# Reading a nanobody interface on a GIY-YIG domain protein

The target is a GIY-YIG domain-containing protein from the Bacteroidota/Chlorobiota group: MDAHIYILCSKSLNKFYTGSTELEPTKRLELHLNKVYGNEKFTSIANDWELYYQHLCSNIRQAKLIENHIKKMKSRVYIQNLKKYPEIMTKLLLRYPGSSR

The starting binder is a nanobody (VHH) of 122 residues: QVQLVESGGGLVQPGGSLRLSCAASGFTSSILFMTWVRQAPGKGPEWIADIFPGFAWERDDSTKGRFTISRDNAKNTLYLQMTSLKPEDTALYYCTADTRVPGRPGALPSYRGPGTQVTVSS

In silico complex, binder last:
Amino acid sequence: MDAHIYILCSKSLNKFYTGSTELEPTKRLELHLNKVYGNEKFTSIANDWELYYQHLCSNIRQAKLIENHIKKMKSRVYIQNLKKYPEIMTKLLLRYPGSSR
Amino acid sequence: QVQLVESGGGLVQPGGSLRLSCAASGFTSSILFMTWVRQAPGKGPEWIADIFPGFAWERDDSTKGRFTISRDNAKNTLYLQMTSLKPEDTALYYCTADTRVPGRPGALPSYRGPGTQVTVSS
């Protein structure tokens, strides 16, 4: 099943939110804005989340591995560079193939 | 002939420092990313530092700020400055280089060197 890595931004918070989903990322964004998940506490503190970045992954396992990697960077510049240099995601997809075990 | 050659490894006491070098030669395409990877016996590879235009990243969880990556573009050489070395840093350290292919954004041919051994022991 196809999946996506996605990143939201909030100008009011000056923050990014990284996630993974088997939904279309724009639909996932709508669920965040409508607070459907309740326990998505970080995203619930603002109403101005917009889709900043998305990329197709081979499956949800790959998307979650890449999500965890991006969260460990704890770097706004790294997130901005994901858009500027598509080669970064190419490298991450190869580093985290999402297959086996 | 594309080559990556690491140097600067060796035996060092705990608390010591080393500077690893990775010299790149024979590349006809621009090198976009360079990476330090380490692999201890019986373990999988650990990507410990990347450098790309406008940004360098060092792994924090296992190295805890003790390692710094840098690159001299004029010499096409990558460095890893390691300080406060611990026995768990013992590994083969190798570099990789990823090239940009003009006209094919997102393609990323990758090359790796043979590595240099770092051993941290009393």

The site is mostly helical. Target residues E87, K91 and R95 supply charge, while M73, V77, Y78, I88 and the loop residue Y85 offer nonpolar surface. In the starting nanobody, D50, D98 and R100 form salt bridges to the charged group, and F33, F52, F55 and W57 rest against the nonpolar one. Numbering runs sequentially along each chain and follows no antibody scheme.

All structures and binding effects here come from calculation, not experiment. Each variant adds a mutation to the best design so far, the incumbent, and is compared with it.

## CDR3 and the helix around target K91

The first variant is L108W, in CDR3, and predicted affinity decreases. The leucine lies against target E87, T90 and K91, but with tryptophan the nanobody can no longer be placed reliably. The double ring may be too bulky for this stretch of helix.

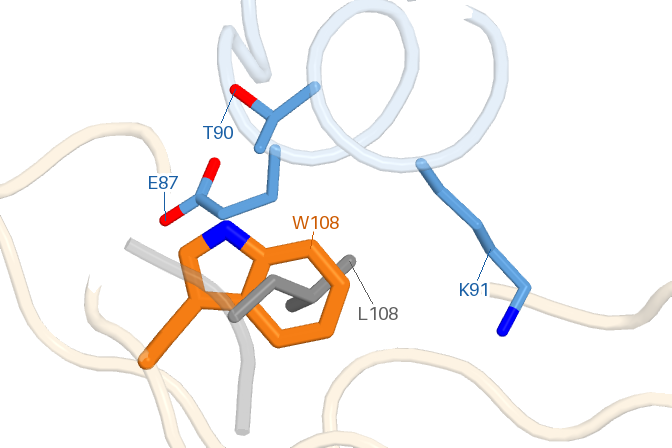
Close-up of L108W with target E87, T90 and K91, showing the old side chain in gray, the new one in orange and target residues in blue. Throughout, dashed lines are the polar contacts of just the one model drawn; the text goes by what most predictions agree on, which may be fewer bonds.

With D98N, also in CDR3, computed binding is essentially unchanged, so the starting design stays. The aspartate's salt bridge to target K91 becomes a hydrogen bond from asparagine. A neutral polar partner of the same size appears to serve the lysine about as well as a charged one.

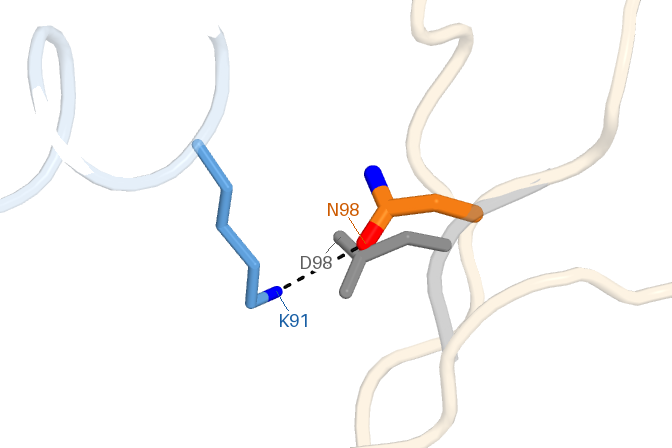
D98N beside target K91.

## CDR2, from target Y85 to R95

P53I makes no appreciable difference to predicted affinity and is not kept. The proline touches target Y85, whereas isoleucine finds no lasting partner. The binder's F52 shifts from target Y78 and N81 onto Y85, perhaps compensating, and its D50 loses the salt bridge to target K91.

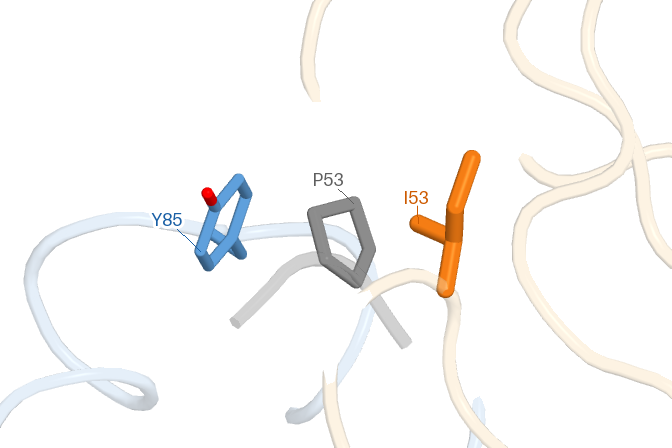
P53I beside target Y85.

D50A is strongly disfavored by the calculation. This CDR2 aspartate pairs with target K91 and R95, and alanine leaves the complex without a dependable structure. A methyl group offers nothing to those positive side chains, which suggests that the carboxylate helps anchor the nanobody.

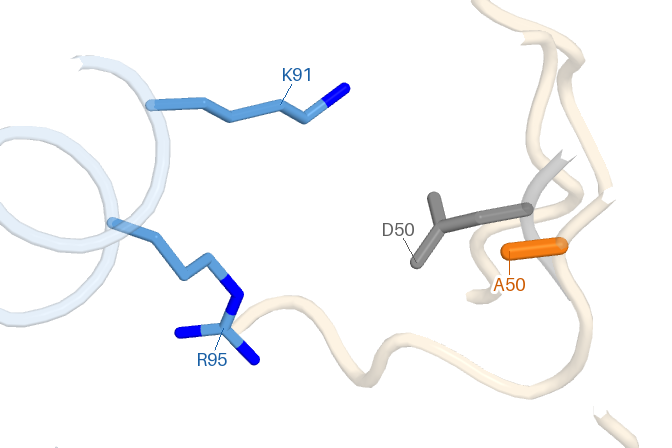
D50A with target K91 and R95.

D50Y puts a tyrosine in the same place, and computed binding goes down, though less steeply than with alanine. Again the binding geometry is uncertain. Tyrosine brings surface area and a hydroxyl, but these apparently cannot replace the negative charge facing target K91 and R95.

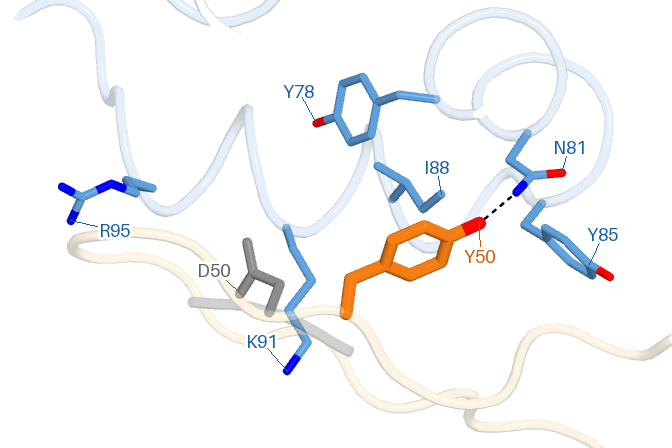
D50Y among target Y78, N81, Y85, I88, K91 and R95.

Further along CDR2, E58Y is predicted to boost binding, and this variant becomes the incumbent. Neither glutamate nor tyrosine holds a steady contact with the target here, so direct contacts do not explain the gain. Elsewhere, the binder's F52 trades target Y78 for Y85. Its D50 lets go of target K91 while keeping R95, hinting that the arginine is its more important partner.

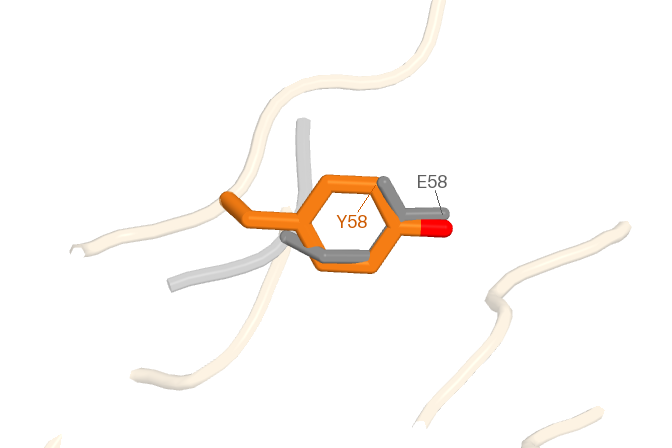
E58Y, with the old binder laid onto the new pose and no target residue close enough to be drawn.

## CDR3 against target E87 through L94

On the incumbent, which now carries Y58, L108Y lowers predicted affinity. Tyrosine retains the leucine's contacts with target E87 and T90 but misses K91. In CDR2, F55 picks up target M73, while F52 loses target Y85 and W57 loses target Y78. Together with the tryptophan result, this suggests that large aromatic rings fit position 108 less well than a compact, branched side chain.

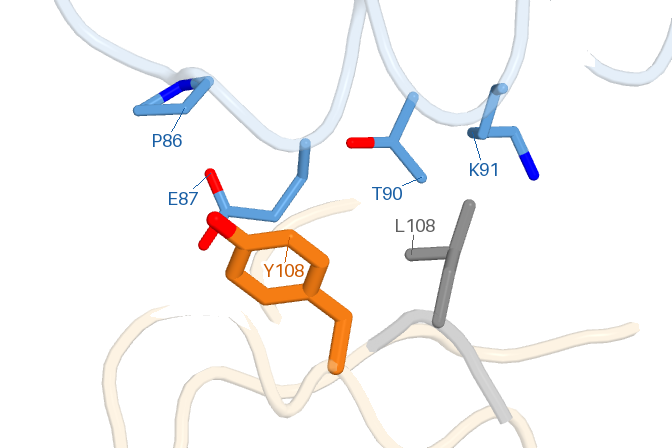
L108Y with target P86, E87, T90 and K91.

Next comes D98W, and the modelled interface deteriorates. Tryptophan leans on target K91 and L94 but gives up the aspartate's salt bridge to K91. The binder also gains an L32 contact with target Y85 and recovers the bridge from D50 to target K91, without making up the difference. Since asparagine is tolerated, the likely problem is excess bulk or the loss of a small polar partner for the lysine.

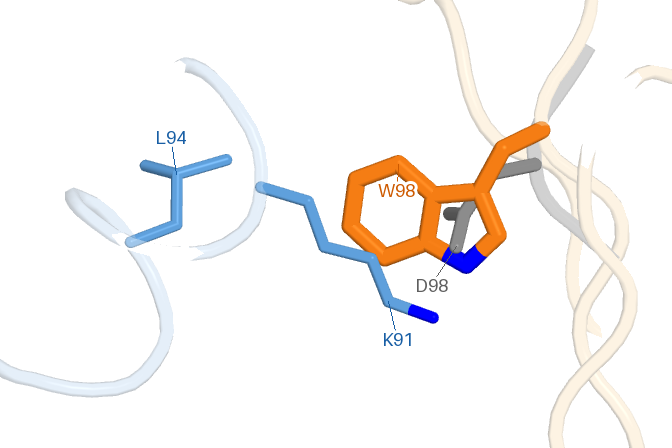
D98W with target K91 and L94.

L108E is predicted to diminish binding. Glutamate loses the leucine's hold on target T90 and K91 and touches only E87, while target Y85 exchanges the binder's F52 for L32. Setting one acid against another probably adds repulsion to the cost of the lost nonpolar packing.

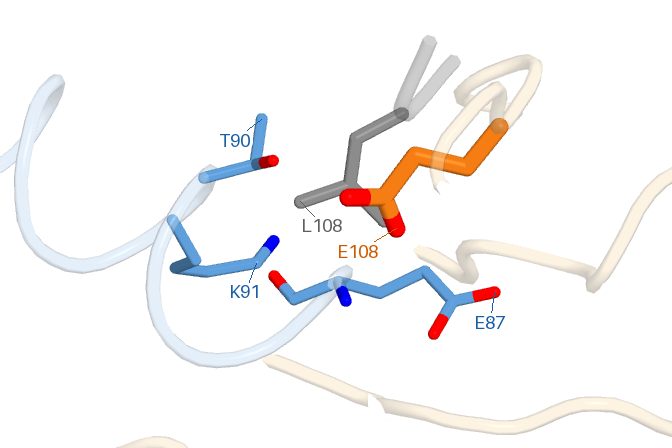
L108E with target E87, T90 and K91.

## CDR1 and CDR2 facing target I88, K91 and R95

With F33E, in CDR1, predicted affinity decreases sharply. In the incumbent, the phenylalanine ring covers target E87, I88 and K91, but the variant yields no trustworthy arrangement. Even charged side chains have hydrocarbon stems that a ring can rest on. Glutamate plausibly forfeits that packing and brings a like charge close to target E87.

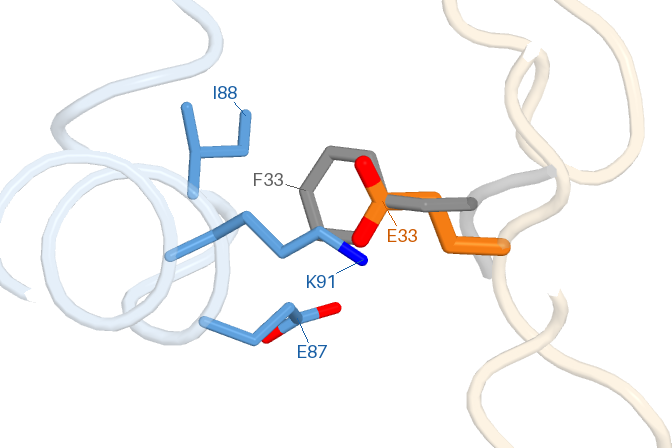
F33E with target E87, I88 and K91.

Back in CDR2, D50Q sends computed binding far down. The incumbent's aspartate forms a salt bridge with target R95, and with glutamine the nanobody has no well-defined placement. An amide can stand in for aspartate at position 98, but this longer, uncharged amide seems unable to do so at position 50.

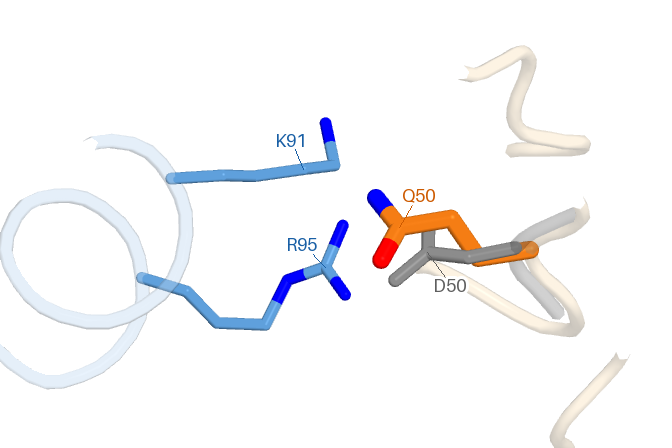
D50Q with target K91 and R95, the variant laid onto the earlier design's pose.

The calculation heavily disfavors D50T as well. Threonine is small and polar, yet it cannot form the salt bridge to target R95, and the structure of the complex is again unresolved. Alanine, tyrosine, glutamine and threonine differ widely in shape, so their shared lack of negative charge is the simplest explanation.

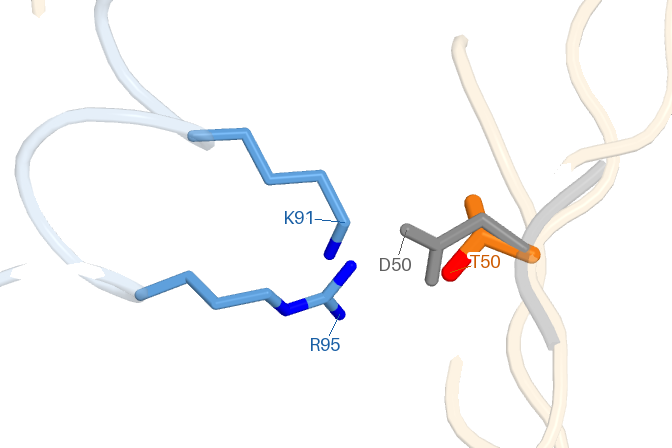
D50T with target K91 and R95, the variant superimposed on the earlier design's pose.

F33W enlarges the CDR1 ring, and the modelled interface deteriorates. Tryptophan stays on target I88 and K91 but loses E87, while the binder's F55 gains target M73. The penalty is smaller than for glutamate, suggesting that aromatic character preserves part of the interaction and that phenylalanine is the closer fit.

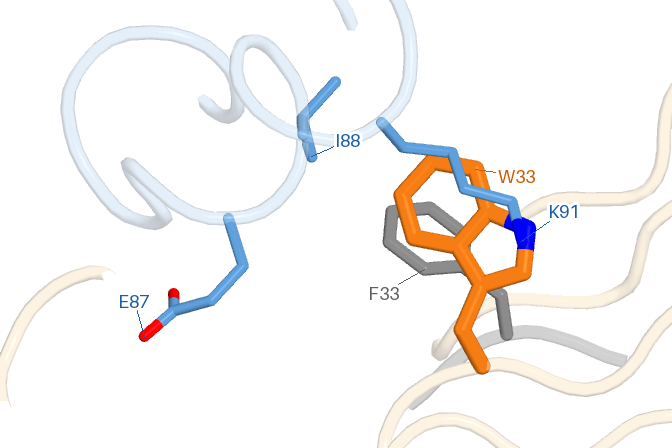
F33W with target E87, I88 and K91.

## CDR3 beside target P86

With P105N, in CDR3, computed binding goes up, and N105 joins Y58 in the incumbent. The proline touches target P86, whereas asparagine has no persistent target contact. Meanwhile, the binder's D50 comes to rest against target K91. These contacts do not readily account for the gain, although removing proline's backbone constraint may let the loop settle more comfortably.

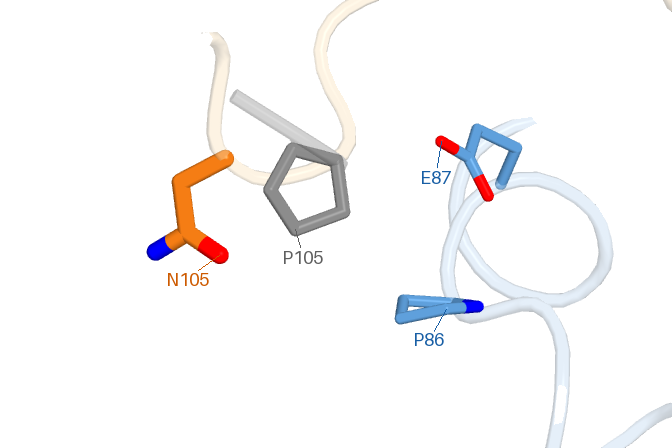
P105N with target P86 and E87.

## CDR2 around target M73, Y78 and Y85

W57F is predicted to diminish binding greatly. In the incumbent, this CDR2 tryptophan spans target H69, M73, Y78, K91 and L92. With phenylalanine, no reliable binding mode emerges. The swap looks conservative, but the smaller ring probably cannot cover such a broad patch.

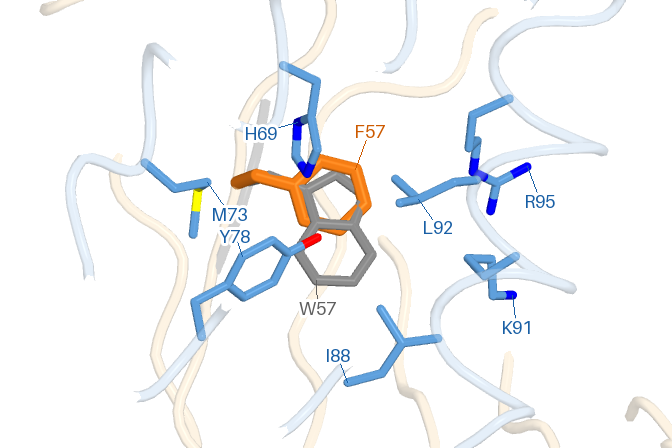
W57F with target H69, M73, Y78, I88, K91, L92 and R95, the variant laid onto the earlier design's pose.

P53K, in the same loop, increases predicted affinity and is carried forward. In this incumbent the proline has no steady contact with the target, whereas lysine reaches target Y85. The binder's F52 gains target E87 and its W57 gains target I88. In exchange, binder residues D50, F55 and L108 lose their contacts with target K91, Y78 and E87, respectively.

Lysine's long, flexible chain can lie along an aromatic ring, which may be why it engages Y85 where the branched isoleucine does not. The two mutations sit on different incumbents, however, so the comparison is imperfect.

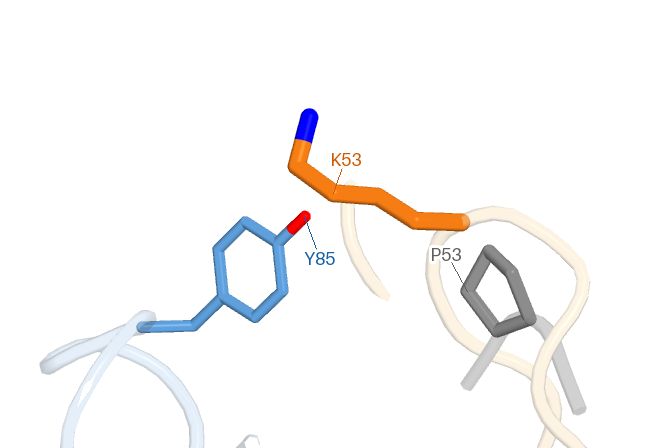
P53K beside target Y85.

## The whole interface

The best design in the series combines E58Y, P105N and P53K: QVQLVESGGGLVQPGGSLRLSCAASGFTSSILFMTWVRQAPGKGPEWIADIFKGFAWYRDDSTKGRFTISRDNAKNTLYLQMTSLKPEDTALYYCTADTRVPGRNGALPSYRGPGTQVTVSS

Its predicted affinity is far higher than that of the starting nanobody, though the interface is modelled with only moderate confidence.

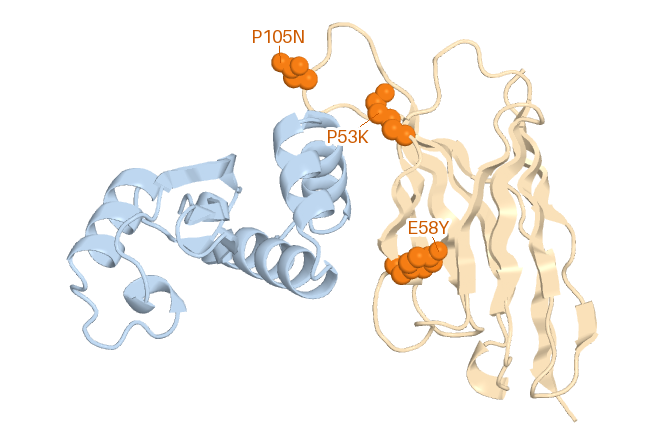
The whole final complex, with the target in pale blue, the binder in pale orange and the side chains that differ from the start as orange spheres.

## What this target wants from a binder

The predictions favor a combination of paired charges and closely fitted nonpolar side chains. The binder positions most sensitive to change are D50, whose negative charge meets target R95, W57, whose large ring covers target M73, Y78 and I88, and F33, which lies across target E87, I88 and K91. In CDR3, position 98 does best with a small polar partner for target K91, either aspartate or asparagine, and position 108 does best with leucine. The binder's R100 pairs with target E87, and its F52 and F55 add packing, but no variant tests them.

The computed gains come from positions with little direct contact. They favor lysine at 53 beside target Y85, along with tyrosine at 58 and asparagine at 105, whose benefits may be indirect.

The calculations argue against neutralizing position 50, shrinking the ring at 57, placing glutamate at 33 or 108 near target E87, and putting bulkier aromatics at 33, 98 or 108. They favor keeping the central contacts intact and varying the loop positions around them.